Student: What is the target, and where does the binder sit?

Tutor: It is a bacterial response regulator transcription factor, possibly just one domain. The site is a largely hydrophobic helical patch bordered by loops and charged residues. Every structure and outcome we discuss is computed, not measured.

Student: The target sequence is: MPEYLLLATDDDRQAEEVEATLARATTVVRRVRTGAEVRRECEQSLPDLVLLDLQIGNQGGMAVCMDLRLEEGAGRLGHVPVLMLLDRRPDVFLAKRSGAEGWLIKPLDSIRLRQAARALLAGDTYHDATGAPPPDTPARPEAPATDAEVG

The starting design, a 93-residue minibinder, is: SDGRPLTPAEIAELEDDAAHVAEHYLEYLASSERGRRLFRLAARGDREAYNRLRTAAFPFMGEYGAGMTDQARRIIRRIAGERFDRFVARFRQ

Predicted starting complex, target first:
């Protein structure tokens, strides 16, 4: 059976880019424009992966991801991995707290998008490091992507 | 942390980042009917509803600031308060 990806975004350019990169003979990409549609689509046919824009209208990406996890915990929905699409590096904190398995920081490109989708479909995580300072550059205060309670 | 004070540019970036994080969390709190009811009550001056929403929002923002300097955490707390009050005000309409 073909892989089923659900893309939740109200940005048409982003949707075209994701579809151009990921849609192929063995992979169907279905798009919804609002957060409310995500749960409805998952209840009708559970995707293999949800690509979720944090900025999606109606409910916002954090609320959508938290809702999916709540429904899963209550036994009303199967587990679906979530790849969150973020505008800026501090939004990584939101992705982590919502229970997303991975994230990408915009602008998207075909290489990172394919890598992230493959990882999450395989049951792994994908933690985009785009925009992180080079290793030899002094760090500024920001939420770390790793175990923050160690700080 | 390197222990030095943040520059004005670094402060502005942190303020913008903290505002972004706070606003997304507040939208999450308002995503349920119960959350929306609390925001409407708070907007009408109900002190208990206001305090209940603050009790949800401020520990979250404290977690965001965990591991940062005292200066950074104070900035985050100030921004959280400002954005919380602004968000409550949206429910007066």
């Amino acid at each position: 059976m073909p892989e089923y990806l659900l893309l939740a975004t109200d940005d048409d350019r982003q949707a075209e880019e994701v579809e151009a990169t990921l849609a192929r003979a063995t992979t169907v990409v279905r798009r919804v424009r609002t957060g409310a549609e995500v749960r409805r689509e998952c209840e009708q046919s559970l995707p293999d992966l949800v690509l979720l824009d944090l900025q999606i209208g109606n409910q916002g990406g954090m609320a959508v991801c938290m809702d999916l996890r709540l429904e899963e915990g209550a036994g009303r929905l199967g587990h679906v991995p979530v790849l969150m699409l973020l505008d800026r590096r501090p939004d990584v904190f939101l992705a982590k707290r919502s229970g997303a398995e991975g994230w990408l920081i915009k602008p998207l490109d075909s290489i990172r998008l394919r890598q992230a989708a493959r990882a999450l479909l395989a049951g792994d995580t994908y933690h985009d490091a785009t925009g992180a300072p080079p290793p030899d550059t002094p760090a500024r205060p920001e939420a770390p992507a790793t175990d923050a309670e160690v700080g | 942390s390197d222990g030095r004070p943040l520059t004005p540019a670094e402060i502005a970036e942190l303020e913008d980042d903290a505002a972004h994080v706070a606003e997304h969390y507040l939208e999450y709190l308002a995503s349920s009917e119960r959350g929306r009811r609390l925001f409407r009550l708070a907007a009408r001056g109900d002190r208990e509803a206001y305090n209940r929403l603050r009790t949800a929002a401020f520990p979250f923002m404290g977690e965001y600031g965990a591991g940062m300097t005292d200066q950074a955490r104070r900035i985050i707390r100030r921004i959280a308060g400002e954005r919380f009050d602004r968000f409550v005000a949206r429910f007066r309409q």

How do they meet?

Tutor: The binder's first helix runs from target Arg88 past Leu94 to Met66, and its third helix covers target Phe93 and Arg97. Mutations are always in the binder. Each step is compared with the reference, the best design so far.

Student: Step 1 is Glu10→Lys and Tyr28→Lys. Glu10 has no steady contact, while Tyr28 rests on target Ala63 and Met66. Is the variant predicted to bind more strongly or more weakly?

Tutor: Much more weakly, with no reliable pose. Lysine probably covers that nonpolar patch poorly, though either mutation could be responsible.

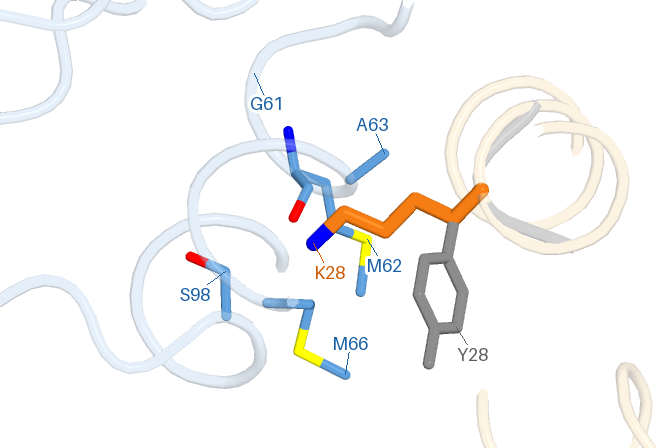
Tyr28→Lys, overlaid on the reference pose near target Met62, Ala63 and Met66, with the old side chain gray, the new orange and target residues blue. Dashes in these pictures mark polar contacts in a single prediction; the text goes by what most predictions agree on, which may be fewer bonds.

Student: Step 2 is His24→Thr and Met68→Tyr. His24 touches target Leu54 and Leu94 and hydrogen-bonds to Gln55; Met68 has no regular partner. True or false: predicted binding falls.

Tutor: True, and sharply. No convincing complex forms. Threonine may be too small and polar to fill the space between those leucines.

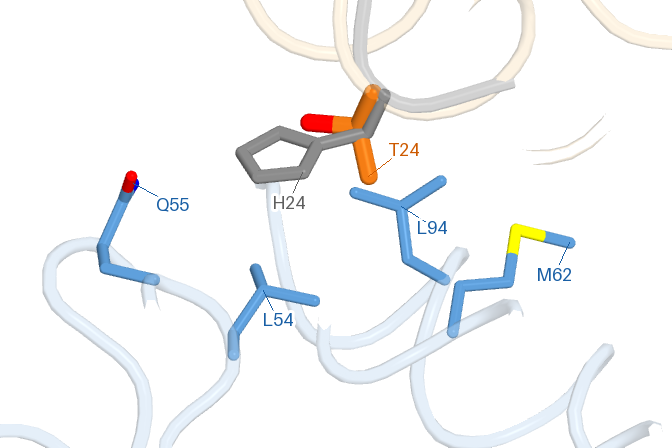
His24→Thr beside target Leu54, Gln55 and Leu94.

Student: Step 3 is His20→Tyr and Glu63→Asp. His20 lies against target Arg88; Glu63 touches target Phe93 and forms a salt bridge with Arg97. Is this a better predicted binder?

Tutor: No, a far poorer one, with no dependable placement. Aspartate keeps the charge, so the bulkier tyrosine is a plausible culprit, but the two aren't separated.

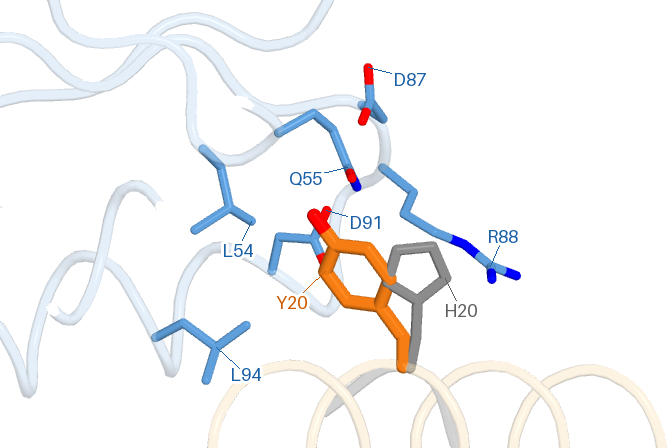
His20→Tyr near target Asp87, Arg88 and Asp91.

Student: Step 4 is Phe60→Gln and Glu63→Arg. Phe60 contacts target Met62, Phe93, Leu94 and Arg97, the last being Glu63's salt-bridge partner. Should we expect binding to be kept, gained or lost?

Tutor: Lost, heavily, and the pose becomes uncertain. Glutamine makes a hydrophobic contact polar, and arginine likely repels target Arg97.

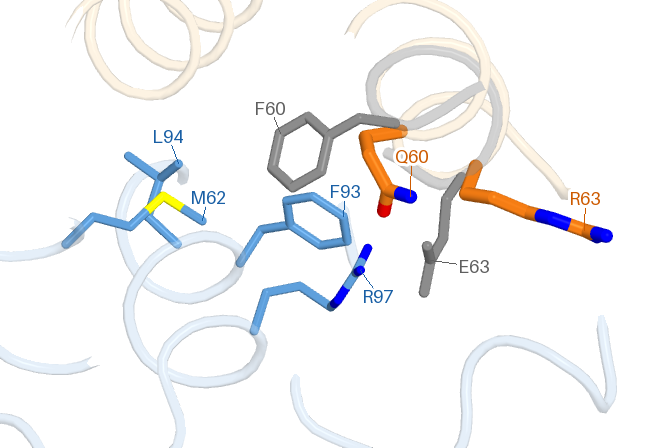
Phe60→Gln and Glu63→Arg by target Phe93, Leu94 and Arg97.

Student: Step 5 combines Tyr28→Glu, Phe60→Trp, Glu63→Ile and Tyr64→Val. Tyr28 covers target Ala63 and Met66, and the other three all touch target Phe93. Stronger or weaker in the prediction?

Tutor: Far weaker, without a trustworthy pose. Isoleucine cannot form the salt bridge, and glutamate brings charge to a nonpolar patch, but four mutations leave the cause open.

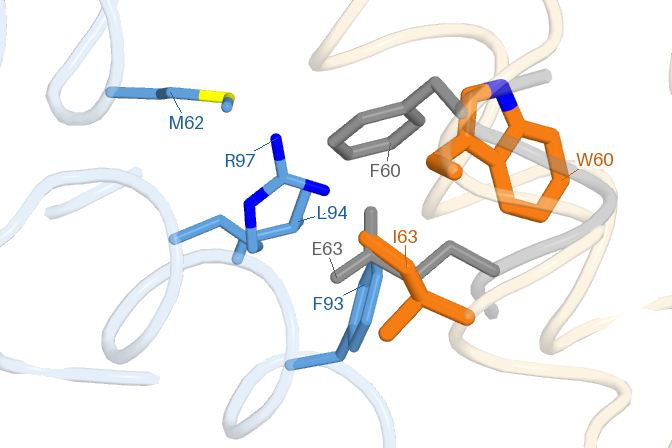
Phe60→Trp and Glu63→Ile near target Met62, Phe93 and Arg97.

Student: Step 6 is His24→Gly and Phe60→Trp. Both original residues touch target Leu94, from different helices. True or false: the modelled binding is looser.

Tutor: True, by a wide margin, with no settled arrangement. Glycine removes a side chain and can destabilize a helix, while tryptophan may be too large here.

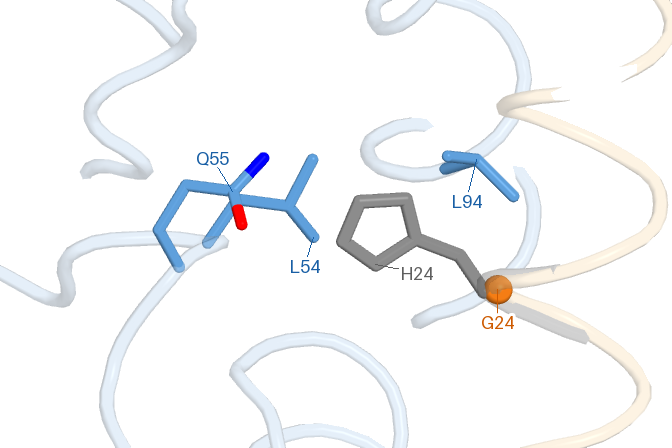
His24→Gly beside target Leu54, Gln55 and Leu94.

Student: Step 7 is Glu10→His and Val21→Asn. Glu10 has no lasting contact, and Val21 only grazes target Pro90, Phe93 and Leu94. Does this make a better binder?

Tutor: No, it is predicted to be much poorer and finds no clear pose. Such light contacts hardly explain that, although asparagine may be uncomfortable among nonpolar neighbours.

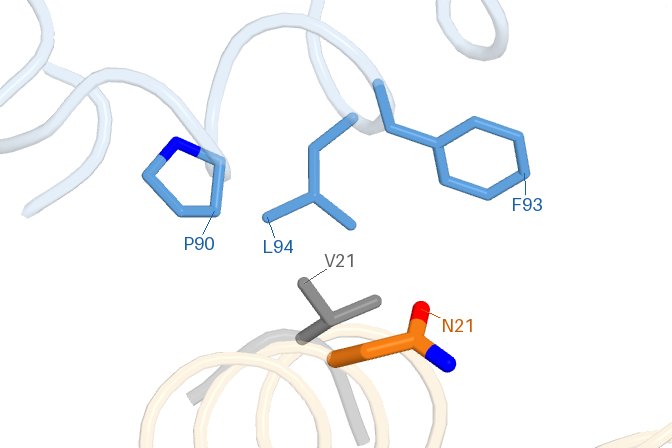
Val21→Asn near target Pro90, Phe93 and Leu94.

Student: Step 8 is Glu10→Gln, Tyr28→Phe, Tyr64→His and Gly67→Leu. Tyr28 meets target Ala63 and Met66, Tyr64 meets target Phe93, and the others have no stable partners. Is binding expected to hold, rise or fall?

Tutor: To fall steeply, with no credible docking. Both tyrosine replacements keep a ring, so the contacts offer no clear explanation. Losing glycine might also strain the binder's loop.

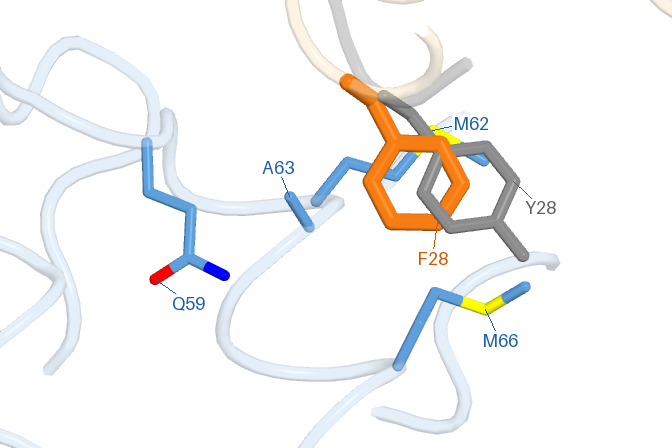
Tyr28→Phe near target Gln59, Met62, Ala63 and Met66.

Student: Step 9 is His24→Ile and Phe60→Val. His24 contacts target Leu54, Gln55 and Leu94; Phe60 contacts target Met62, Phe93, Leu94 and Arg97. Is predicted binding stronger or weaker?

Tutor: Much stronger, so this becomes the reference. Ile24 packs against the same residues, without the hydrogen bond, and Val60 touches just target Phe93 and Arg97. The pose shifts: binder Tyr25 reaches target Leu94, and Glu63 stops packing against target Arg97 but keeps the salt bridge. Isoleucine probably suits the leucines, and valine may let the binder settle differently, but they share the credit.

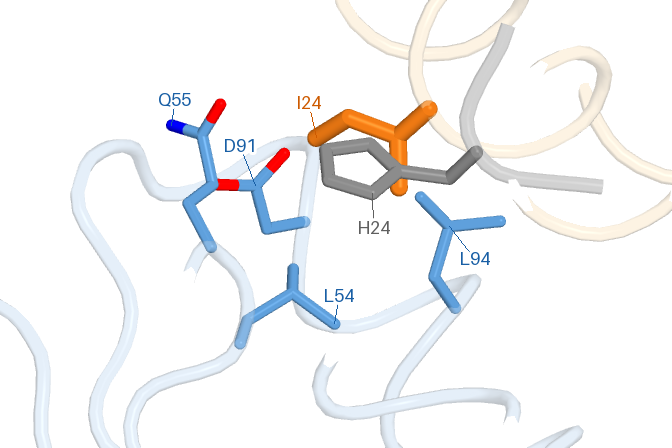
His24→Ile among target Leu54, Gln55, Asp91 and Leu94.

Student: Step 10 is Ile24→Ala and Val60→Ala, at the positions touching target Leu54, Gln55 and Leu94, and Phe93 and Arg97, respectively. True or false: predicted binding weakens.

Tutor: True, greatly, and the pose is no longer assured. Alanine favors helices but probably leaves gaps, suggesting that at least one position needs more bulk.

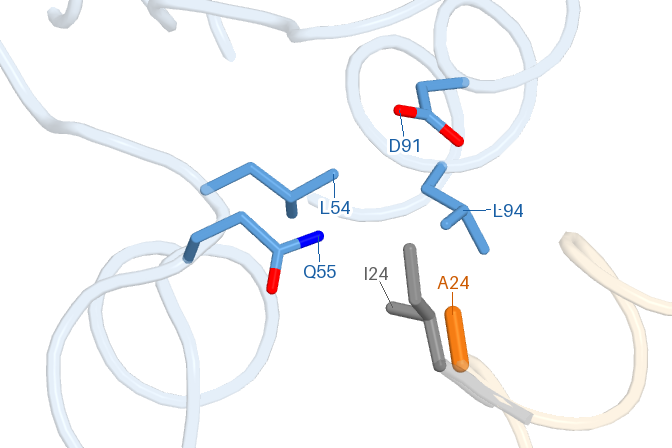
Ile24→Ala among target Leu54, Gln55 and Leu94.

Student: Step 11 is Asp17→Thr and Asp70→Leu. Asp17 forms a salt bridge with target Arg88 and touches Pro90; Asp70 has no steady partner. Is the variant computed to be a better binder?

Tutor: No, a much poorer one, lacking a reliable pose. Branched threonine may not reach target Arg88 as aspartate does, though Leu70 could also matter.

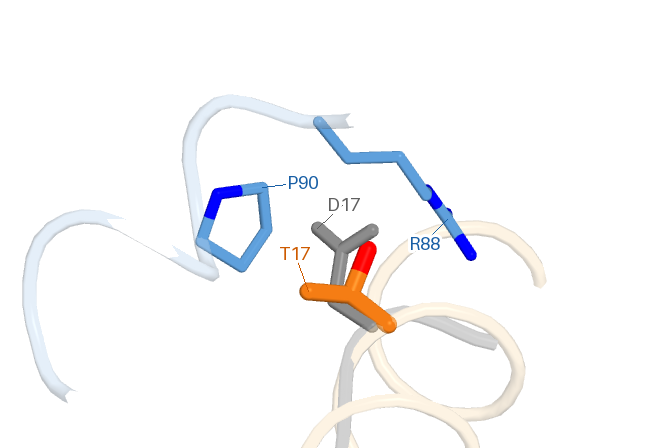
Asp17→Thr beside target Arg88 and Pro90.

Student: Step 12 is Glu10→Leu, Tyr25→Phe, Glu63→Lys and Tyr64→Asn. On the target, Glu10 brushes Arg140, Tyr25 touches Met62 and Leu94, Glu63 meets Phe93 and Arg97, and Tyr64 covers Pro90 and Phe93. Is it likely to keep, gain or lose binding?

Tutor: It is predicted to lose a great deal, with no convincing complex. Lysine facing target Arg97 and the lost ring at binder position 64 are both suspects.

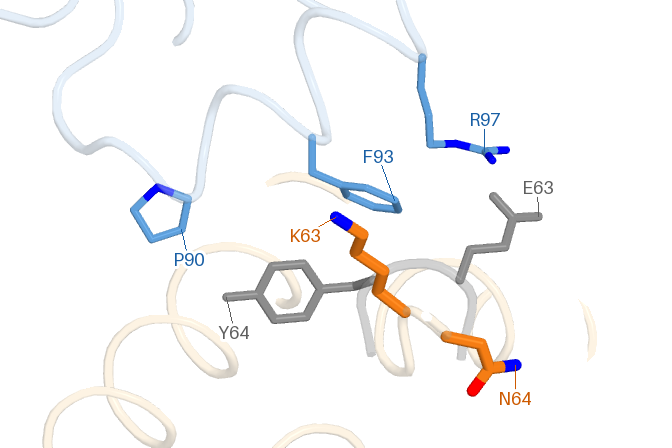
Glu63→Lys and Tyr64→Asn near target Pro90, Phe93 and Arg97.

Student: Step 13 is Glu27→Arg and Met68→Tyr. Neither original residue holds a steady target contact. Stronger or weaker, as modelled?

Tutor: Stronger, and both mutations carry forward. Arg27 hydrogen-bonds to target Gln55, and Tyr68 lies against target Ala139, Arg140 and Pro141. Binder Asp16 gains a backbone hydrogen bond to target Arg88 and Asp17 a salt bridge to Arg140, while binder Val21 leaves target Phe93. Extending the interface at its edges may be what helps. Tyr68 also appeared in step 2, so that loss more likely came from Thr24.

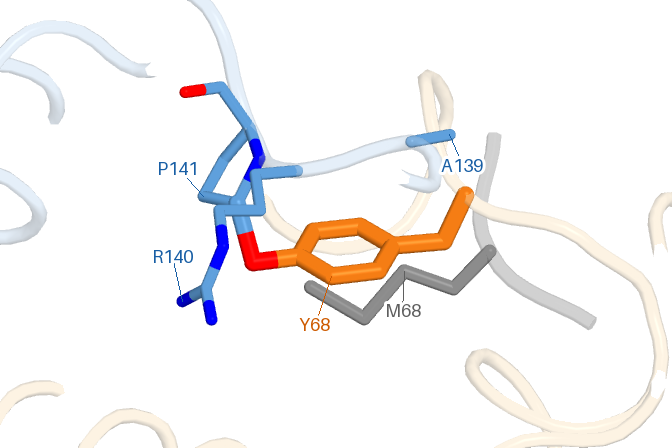
Met68→Tyr beside target Ala139, Arg140 and Pro141.

Student: Step 14 is Asp2→Pro, Asp17→Asn, Glu63→Asp and Gly67→Asp. Asp2 has no regular contact. On the target, Asp17 pairs with Arg88 and Arg140 and touches Pro90, Glu63 meets Phe93 and Arg97, and Gly67 skims Ala139 and Arg140. True or false: it is predicted to bind less tightly.

Tutor: False; predicted binding is tighter, making this the reference. Asn17 trades the salt bridges for a hydrogen bond to target Arg88 and still touches Pro90. Asp63 keeps glutamate's contacts, Asp67 grazes target Arg140 and Pro141, and Pro2 stays clear. Asp16's backbone bond is lost, as is Tyr68's packing on target Pro141. These contacts don't explain the gain, but Asp63 is tolerated here, which casts more suspicion on Tyr20 in step 3.

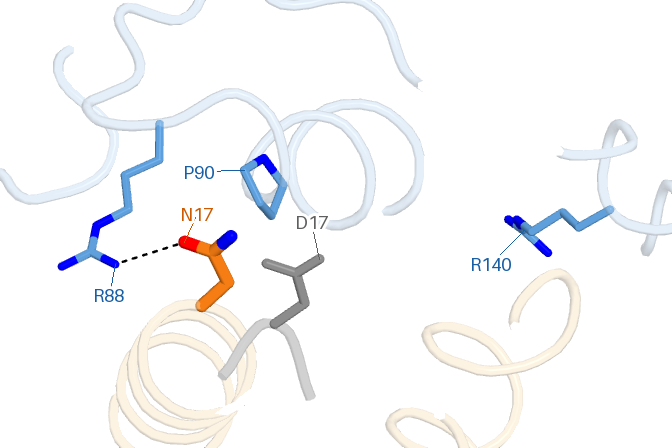
Asp17→Asn near target Arg88, Pro90 and Arg140.

Student: Step 15 is Asn17→Tyr and Asp63→Trp. Asn17 bonds to target Arg88 and touches Pro90; Asp63 meets target Phe93 and Arg97. Is this predicted to be better than the reference?

Tutor: No, far poorer, with no dependable pose. Large rings probably crowd these sites and disrupt the polar links to both target arginines.

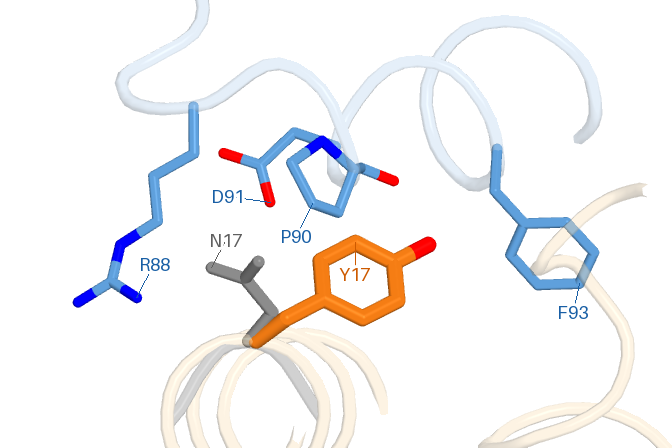
Asn17→Tyr near target Arg88, Pro90 and Asp91.

Student: Step 16 is Tyr25→Arg, Arg27→Glu, Tyr28→Gln and Leu29→His. On the target, Tyr25 covers Met62 and Leu94, Arg27 now only brushes Gln55, and Tyr28 covers Met62, Ala63 and Met66. Leu29 has no steady contact. Do we expect binding to be kept, gained or lost?

Tutor: Lost, by a lot, and the placement is unresolved. Swapping both tyrosines for charged or polar side chains likely leaves the target's methionines poorly covered.

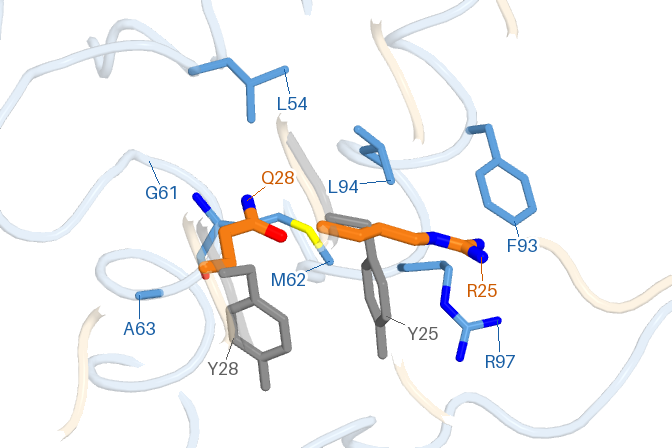
Tyr28→Gln and Tyr25→Arg near target Met62, Ala63 and Leu94.

Student: Step 17 is Asn17→Leu and Arg52→Lys. Asn17 hydrogen-bonds to target Arg88 beside Pro90, while Arg52 has no lasting partner. Stronger or weaker in the prediction?

Tutor: Far weaker, with no secure pose. Leucine resembles asparagine in size, but its side chain cannot hydrogen-bond. That seems a likelier cause than the conservative lysine swap.

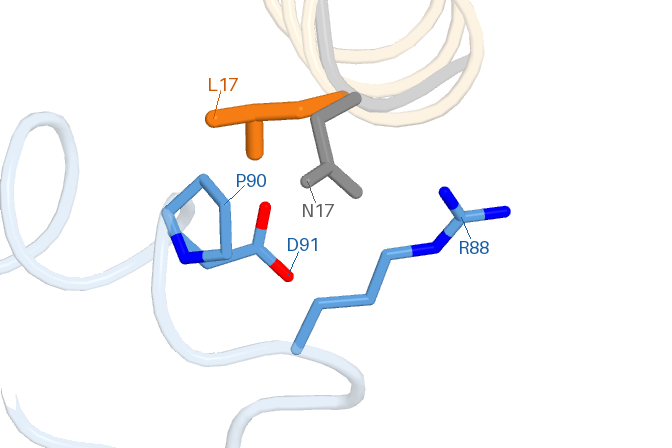
Asn17→Leu beside target Arg88, Pro90 and Asp91.

Student: Which design is best overall?

Tutor: The one from step 14, which carries the mutations of steps 9 and 13 too. It has a confidently modelled interface and is predicted to bind far better than the start.

Its sequence is: SPGRPLTPAEIAELEDNAAHVAEIYLRYLASSERGRRLFRLAARGDREAYNRLRTAAFPVMGDYGADYTDQARRIIRRIAGERFDRFVARFRQ

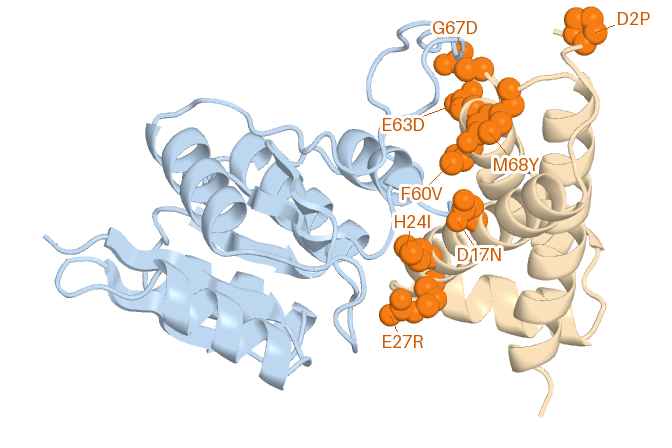
The final complex, with the target pale blue, the binder pale orange and side chains that differ from the start as orange spheres.

Student: What does this target want from a binder?

Tutor: The predictions favor a hydrophobic centre with polar edges, though mutations always came in groups, so individual preferences are inferences.

In the centre, they favor medium-sized, branched side chains: binder Ile24 against target Leu54 and Leu94, Val21 against Pro90 and Leu94, and Val60 against Phe93 and Arg97. Binder Tyr25 and Tyr28 cover the target's Met62 patch, and Tyr64 covers target Pro90 and Phe93.

At the edges, they favor binder Asp16, His20 and a small hydrogen-bonding residue, asparagine or aspartate, at 17, all around target Arg88. His20 also hydrogen-bonds to target Asp91. Binder position 63 suits an acid facing target Arg97.

The predictions argue against very small side chains at binder positions 24 and 60, tryptophan or glutamine at 60, bulky or nonpolar residues at 17, positive or hydrophobic ones at 63, and replacing the tyrosines at 25, 28 and 64.